Editing a nanobody against human carboxypeptidase Z

The target is a portion of human carboxypeptidase Z (CPZ). Its site combines a largely hydrophobic helical surface with an adjoining loop, and the binder is a nanobody of 121 residues.

Target sequence: NPAGECHRPPAADSATCVDLQLRTCSDAAYNHTTFPNLLQHRSWEVVEASSEYILLSVLHQLLEGQCNPDLRLLGCAVLAPRCEGGWVRRPCRHICEGLREVCQPAFDAIDMAWPYFLDCHRYFTREDEGCYDP

Starting binder sequence: QVQLQESGGGLVQPGGSLRLSCAASGFTFDSYAMSWVRQAPGEGREWVSSISGSGGRTYYADSVKGRFTIARDNVKNTLYLLMDSLKSDDTAVYYCAKPYSRGYWLPFDYWGQGTQVTVSS

Predicted complex (target, then binder):
């Protein structure tokens, strides 16, 4: 089972894969996600009322034509994580770190910090742990 | 304790105007950026506008640019949203939101109760 290289949450079997229904993530490379998500949101209603969801909308509008869609898709990997065969797949840390570096001038221009919930070390895994490119 | 109390919503005809207010207490108001966020029935929350702590910088969603004006009165600790040229798409509950950190205008850690704006003929 190559899943030994994949990051698993402590309750891996509770990772029932459901249809990805978040409109802002409809162009993600996967169609299934799980609850709770990586931020412990338990429903689409909770996600869509969250500051994290609103932040992605703000960044999409204010960073038009810059870091997007890469930044938005990175956020999708946290809010609606990829779920395959009952397992959560995490995006690669180096993708997060690289995007943060490339996007920093754009964030500086609008006086915004890098999104707190896109913590490259907390929610993103190393390549030797079986991550994927979002 | 942080409190945010919105007011000024109501029923208005298309093309009409409203001024929303948000009375803030329990924190150093002028140290924080503030935002308006709205939620139509059955929809996720949609960011509308934000203003820096000093009031020197303002930001607007594309759907409201040119029609809405965000403002603040740091003496009265009050945030405003002046809404002109209202459309049916503007019908929603409007929330005042405070960010967690002084240096950033997201994420939000406190919300008001909301005030209903209804635009119908």
């Amino acid at each position: 089972n190559p899943a030994g290289e994949c990051h698993r949450p402590p309750a891996a079997d509770s990772a029932t894969c459901v249809d990805l229904q978040l409109r802002t993530c409809s162009d993600a490379a996967y169609n299934h996600t799980t609850f709770p998500n990586l931020l412990q949101h338990r429903s689409w209603e909770v996600v869509e009322a969250s500051s994290e969801y609103i932040l992605l909308s703000v960044l999409h509008q204010l960073l038009e034509g810059q870091c997007n869609p890469d930044l938005r898709l990175l956020g999708c990997a946290v809010l609606a994580p990829r779920c395959e065969g009952g397992w959560v797949r995490r995006p690669c840390r180096h993708i997060c770190e690289g995007l943060r570096e490339v996007c920093q001038p754009a964030f500086d221009a609008i006086d915004m910090a890098w999104p707190y919930f896109l913590d490259c070390h907390r929610y993103f895994t190393r390549e030797d742990e079986g991550c994927y490119d979002p | 304790q942080v409190q945010l109390q919105e007011s000024g919503g109501g029923l208005v005809q298309p093309g009409g105007s409203l001024r929303l207010s948000c009375a803030a207490s329990g924190f150093t108001f002028d140290s924080y950026a503030m935002s308006w966020v709205r939620q139509a029935p059955g929809e996720g929350r949609e960011w509308v506008s934000s203003i820096s702590g000093s009031g020197g910088r303002t930001y607007y969603a594309d759907s409201v640019k040119g029609r809405f004006t965000i403002a603040r009165d740091n003496v009265k600790n009050t945030l405003y949203l002046l809404m002109d040229s209202l459309k049916s798409d503007d019908t929603a509950v409007y929330y005042c939101a405070k960010p967690y950190s002084r240096g950033y205008w997201l994420p939000f850690d406190y919300w008001g109760q909301g005030t209903q704006v209804t635009v119908s003929s």

Numbering runs sequentially along each chain rather than following an antibody scheme. The target's helices contribute E48, A49, S51, I54, L55, V58, Q61, L62, A109 and I110, and its loop adds D111, M112, A113, Y116 and F117. Below, residues belong to the binder unless assigned to the target.

Initially, framework residues R45 and W47 lie against the helical surface, R57 in CDR2 forms a salt bridge with target D111, and CDR3 spans helix and loop. All structures and outcomes here come from computation, and none from measurement.

Problem: Suppose L106F is introduced into the starting binder. What happens to its binding?

Solution: It is predicted to improve, and this mutant becomes the running best. In CDR3, L106 touches target L55 and V58, whereas F106 meets target S51, L55 and M112. The broader ring may bridge helix and loop more effectively. Elsewhere, E43 gains a salt bridge with target R23.

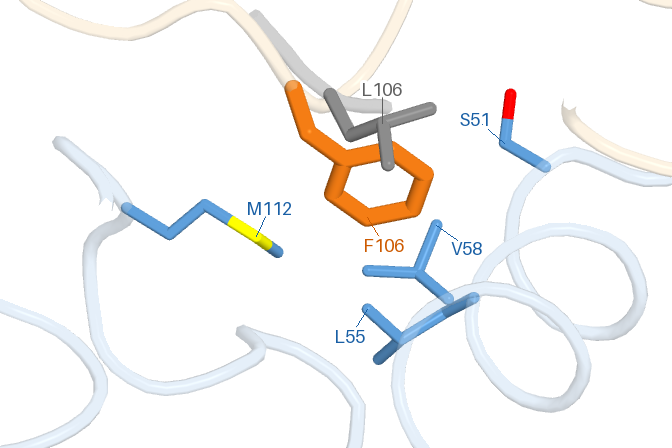
L106F is shown with the old side chain in gray, the new one in orange, and target S51, L55, V58 and M112 in blue. Each close-up shows one of several predicted models, with close polar atoms joined by dashes; the text follows the consensus of the predictions, so the two can differ.

Problem: True or false: R102P with F106M costs the binder some binding.

Solution: True, predicted binding falls, so F106 stays. CDR3 position 102 has no lasting contact either way. M106 rests on target I54 and L55 but leaves target S51 and M112, and R45 loses its backbone hydrogen bond with target E48. Proline might constrain CDR3 unfavorably, although neither edit is isolated.

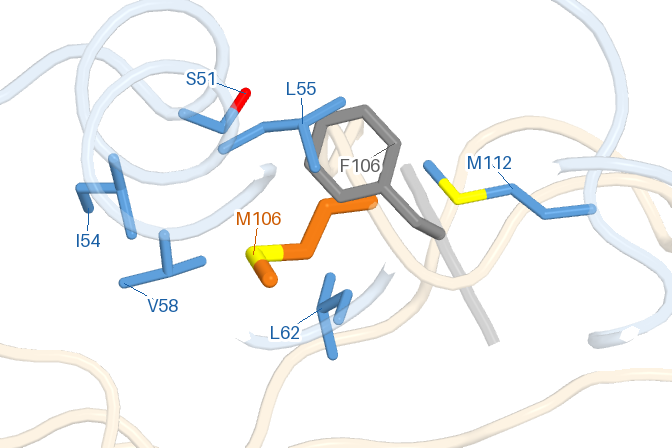
F106M is shown with target S51, I54, L55 and M112.

Problem: I only have budget for mutants that improve binding. Does Y100R with R102S and F106M qualify?

Solution: It doesn't; predicted binding is flat, and the running best stands. CDR3 positions 100 and 102 make no steady contact before or after. M106 retains target L55 and M112, suggesting that a flexible hydrophobic chain can cover much of the ring's role.

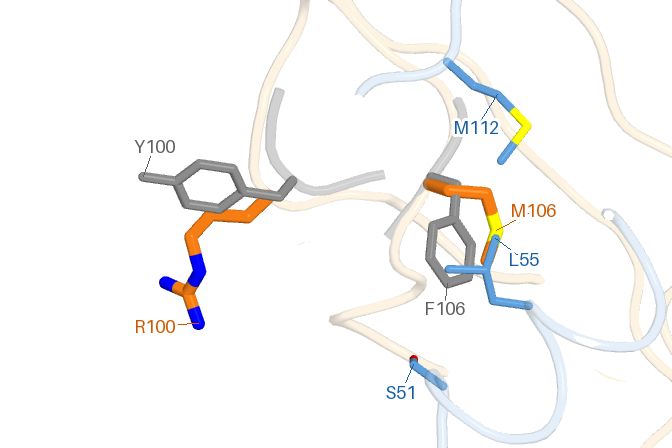
F106M and Y100R are shown with target S51, L55 and M112.

Problem: If A33V and F106M are adopted, are they worth keeping for binding?

Solution: Not especially; computed binding barely changes, and they are dropped. Neither alanine nor valine at CDR1 position 33 engages the target. Methionine at 106 trades target M112 for target I54, plausibly an even hydrophobic exchange.

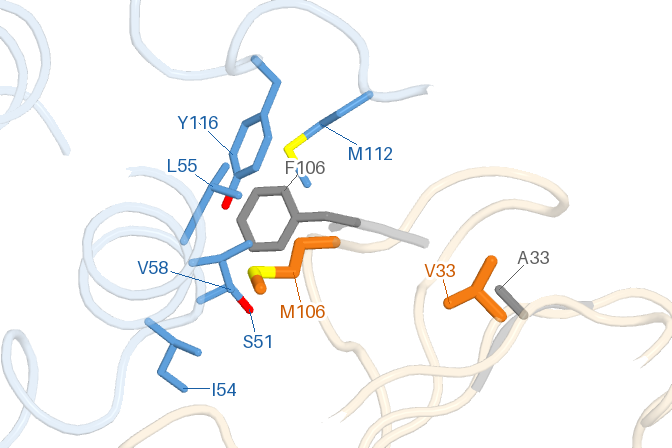
F106M and A33V are shown with target S51, I54, L55 and M112.

Problem: Can you tell me, please, whether binding gets worse or better with S50V and F106M?

Solution: Better, by prediction, and both edits enter the running best. The contacts do not explain why. Position 50 in CDR2 has no steady target partner either way, and M106 holds none of the ring's former contacts.

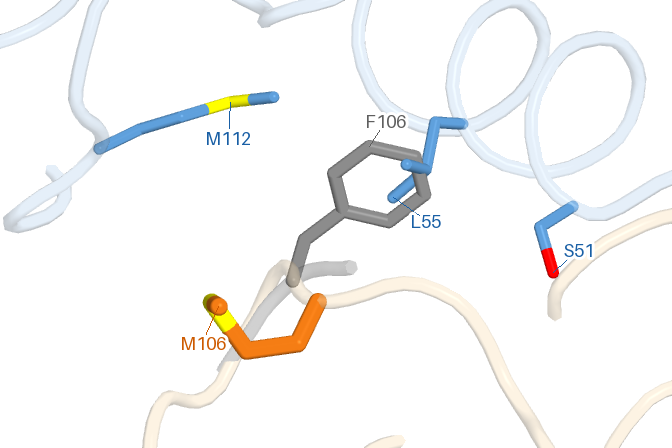
F106M is shown with target S51, L55 and M112.

Problem: Suppose Y59W and G103K are introduced. What happens to binding?

Solution: It is expected to weaken greatly, so neither edit is kept. Beforehand, Y59 in CDR2 leans on target I110, while G103 in CDR3 has no stable contact. The mutant cannot be placed reliably on the target. Glycine may permit a backbone shape that lysine disfavors, but this pair cannot establish that.

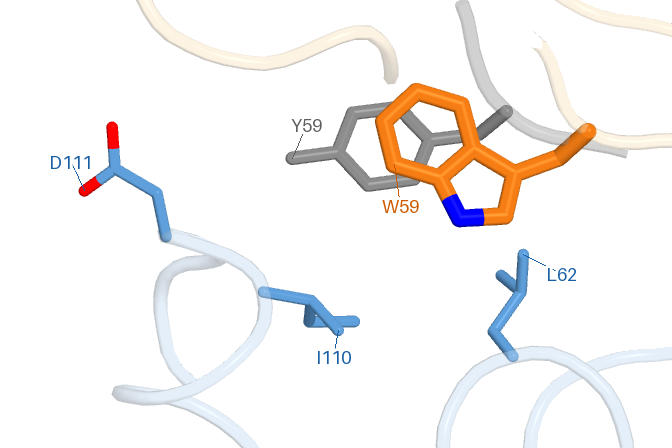
Y59W is shown with target L62, I110 and D111.

Problem: True or false: V50S, G53S and Y59W together cost some binding.

Solution: False; predicted binding is retained, and the running best is unchanged. CDR2 positions 50 and 53 remain without steady contacts. The larger W59 adds target L62 and D111 to the contact with target I110, but V37 and W111 lose target I54. These gains and losses may cancel.

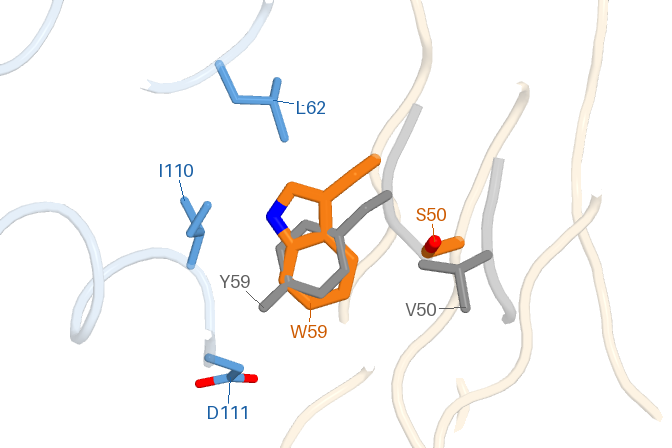
Y59W and V50S are shown with target L62, I110 and D111.

Problem: My budget covers only improved binding. Does Y59W with S101T and M106F qualify?

Solution: It doesn't; modelled binding stays level, and the mutant is set aside. W59 adds target L62, F106 reaches target S51, I54, L55 and M112, and CDR3 position 101 remains unengaged. Meanwhile, R45 loses target E48 and A49, possibly offsetting the extra aromatic packing.

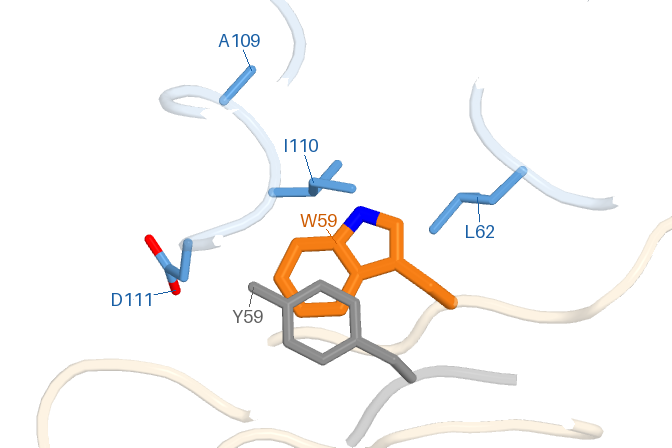
Y59W is shown with target L62, A109, I110 and D111.

Problem: If Y59W and F108W are adopted, are they worth keeping?

Solution: Yes, predicted binding improves, and they join V50 and M106 in the running best. W59 covers target L62 and I110, where tyrosine touches only the latter. In CDR3, W108 preserves the backbone hydrogen bond to target S51 and the packing against target S51 and I54, and adds target L55. Larger rings plausibly cover these hydrophobic surfaces better, although the credit belongs to the pair.

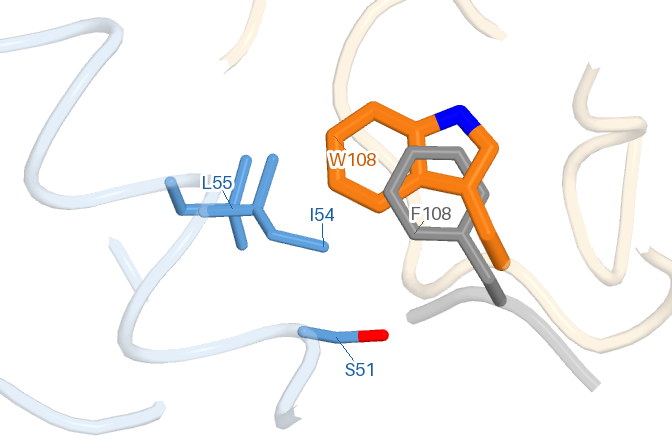
F108W is shown with target S51, I54 and L55.

Problem: Can you tell me whether Y104R makes binding worse or better?

Solution: Far worse, by prediction, so Y104 stays. This CDR3 tyrosine lies against target D111. Arginine might seem a natural partner for that aspartate, yet the mutant has no dependable bound arrangement. The ring's shape may matter more than an opposite charge.

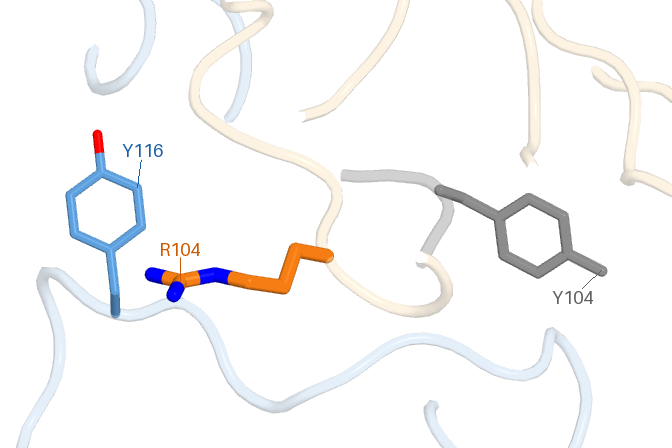
Y104R is shown with target Y116, with the old binder overlaid on the new pose.

Problem: Suppose M106F is introduced alone. What happens to binding?

Solution: Little change is predicted, so M106 remains. Where methionine has no steady partner, phenylalanine touches target S51, L55, Y116 and F117. However, W108 loses its hydrogen bond to target S51, and D62 loses its backbone pairing with target Q61. New packing may come at the expense of polar contacts.

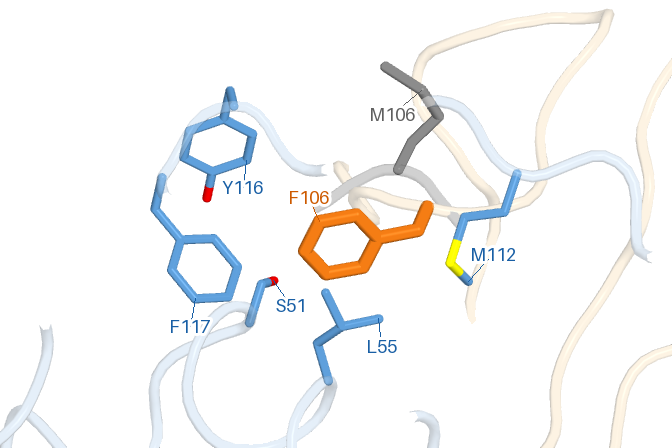
M106F is shown with target S51, L55, Y116 and F117.

Problem: True or false: A33G with M106F costs some binding.

Solution: True, computed binding declines, and the pair is discarded. F106 gains target L55, M112, P115 and Y116, while position 33 still has no steady contact. Since M106F alone is neutral in this background, A33G is the likely cause. Removing its methyl group may loosen support for the binding loops.

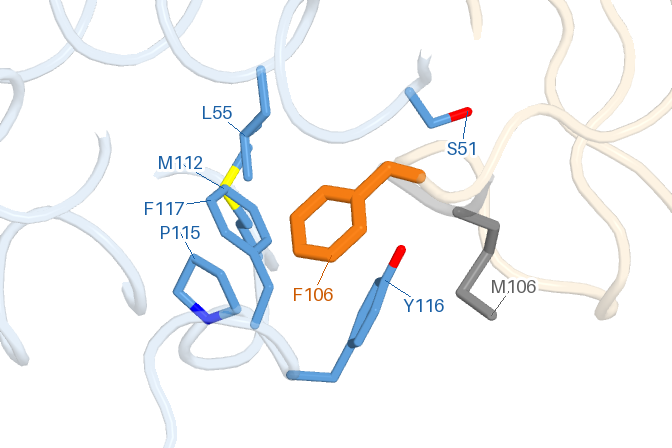
M106F is shown with target L55, M112, P115 and Y116.

Problem: I can fund only mutants that improve binding. Does V50S with S52N and M106F qualify?

Solution: It does, narrowly; predicted binding rises slightly, making this the running best. Position 50 remains unengaged, N52 in CDR2 now grazes target D111, and F106 gains target S51, L55, M112, Y116 and F117. The binder also shifts, and W59 picks up target D111. Because M106F alone changes little, one or both CDR2 edits probably contribute.

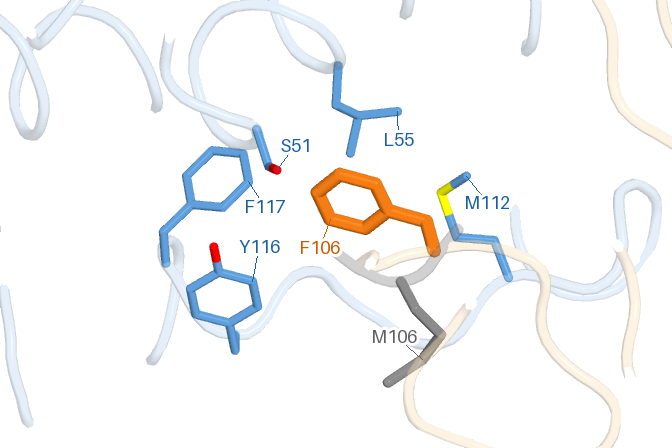
M106F is shown with target S51, L55, M112, Y116 and F117.

Problem: If P107M is adopted, is it worth keeping?

Solution: No, modelled binding declines, and proline stays. P107 in CDR3 touches target Y116, and methionine extends this to target S51, E52, L55 and F117. However, R45 loses its hydrogen bond with target E48, and W47 leaves target V58. Proline's rigidity may seat the binder better than a longer reach does.

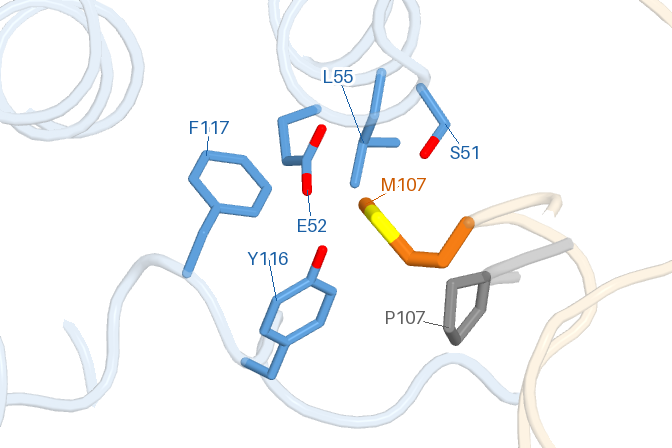
P107M is shown with target S51, E52, L55, Y116 and F117.

Problem: Please tell me, does binding get worse or better with N52S, G53S and W108F?

Solution: Much worse, as computed, so the running best holds. S52 loses the faint contact with target D111, and position 53 gains none. F108 makes a backbone hydrogen bond to target S51 but lacks tryptophan's packing against target S51 and I54. The smaller ring is a plausible cause, though it is not tested alone.

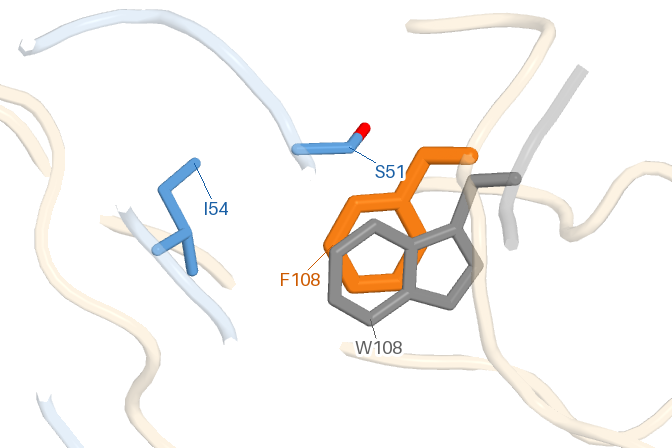
W108F is shown with target S51 and I54.

Problem: Suppose N52S, F106M and W108F are introduced. What happens to binding?

Solution: It is predicted to drop sharply, and none is kept. S52 leaves target D111, M106 retains only target L55 and M112, and F108 holds target S51 but loses target I54. Thinning two nearby hydrophobic contacts may undermine the hold of CDR3.

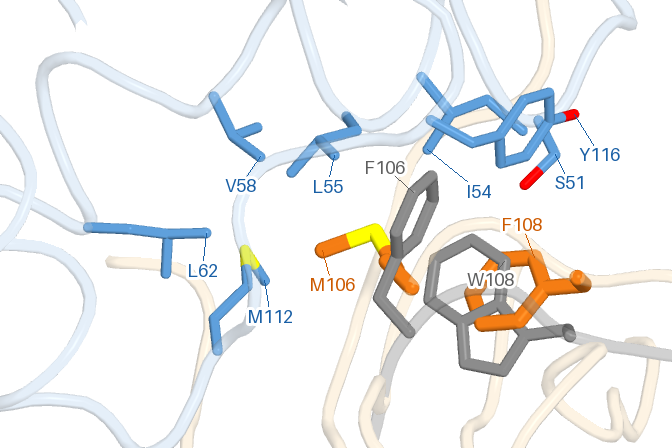
F106M and W108F are shown with target S51, I54, L55, M112 and Y116.

Problem: True or false: G53P, F106M and W108F together cost some binding.

Solution: True, the predicted loss is large, and the mutant is rejected. Position 53 still lacks a partner. M106 touches target I54 and L55 but abandons the target loop, while F108 loses target I54. N52 is still present, so losses of this size do not require its removal.

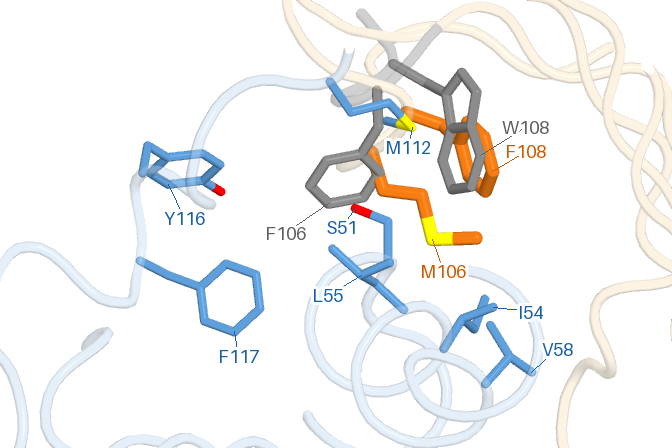
F106M and W108F are shown with target I54, L55, M112, Y116 and F117.

Problem: With budget only for improved binding, should I choose A33G with G53P and W108F?

Solution: No; expected binding falls steeply, leaving the running best in place. Positions 33 and 53 gain no contacts, and F108 merely brushes target S51 while losing target I54. W108F recurs in several large losses, which implicates it, although A33G is also suspect here.

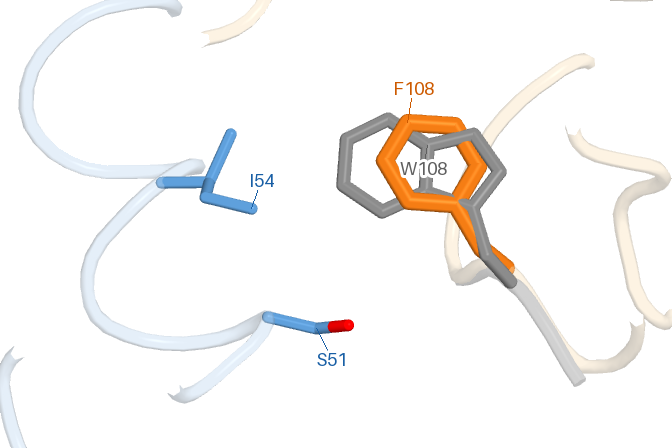
W108F is shown with target S51 and I54.

The overall best is the mutant produced by V50S, S52N and M106F. Relative to the start it carries S52N, Y59W, L106F and F108W. Its interface is confidently modelled, and its predicted binding is far better.

Final binder sequence: QVQLQESGGGLVQPGGSLRLSCAASGFTFDSYAMSWVRQAPGEGREWVSSINGSGGRTWYADSVKGRFTIARDNVKNTLYLLMDSLKSDDTAVYYCAKPYSRGYWFPWDYWGQGTQVTVSS

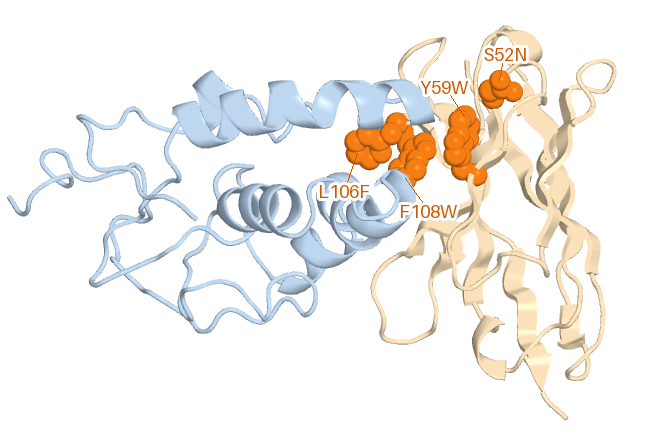
The final complex shows the target in pale blue and the binder in pale orange, with side chains that differ from the start as orange spheres.

For this target, the predictions favor an aromatic CDR3 spread across helix and loop. Y104 covers target D111, M112 and A113, W105 lies against target L62 and M112, and W108 covers target S51 and I54. Position 106 suits phenylalanine, which links target L55 to the loop, although methionine does comparably well in several backgrounds. Position 107 favors proline over methionine beside target Y116.

Around that core, the favored design places aromatic W59 against target I110 and positively charged R57 against target D111. In the framework, W47 covers target V58 and L62, while R45 and D62 make backbone hydrogen bonds with target E48 and Q61, respectively. R45, W47, R57, D62 and W105 are never edited, so their roles rest on modelled contacts alone.

The predictions argue against Y104R, P107M and probably A33G, and against combinations containing W108F, G103K or R102P. They favor broad hydrophobic coverage that leaves the binder well seated, since extra contacts at one position can be offset by losses elsewhere.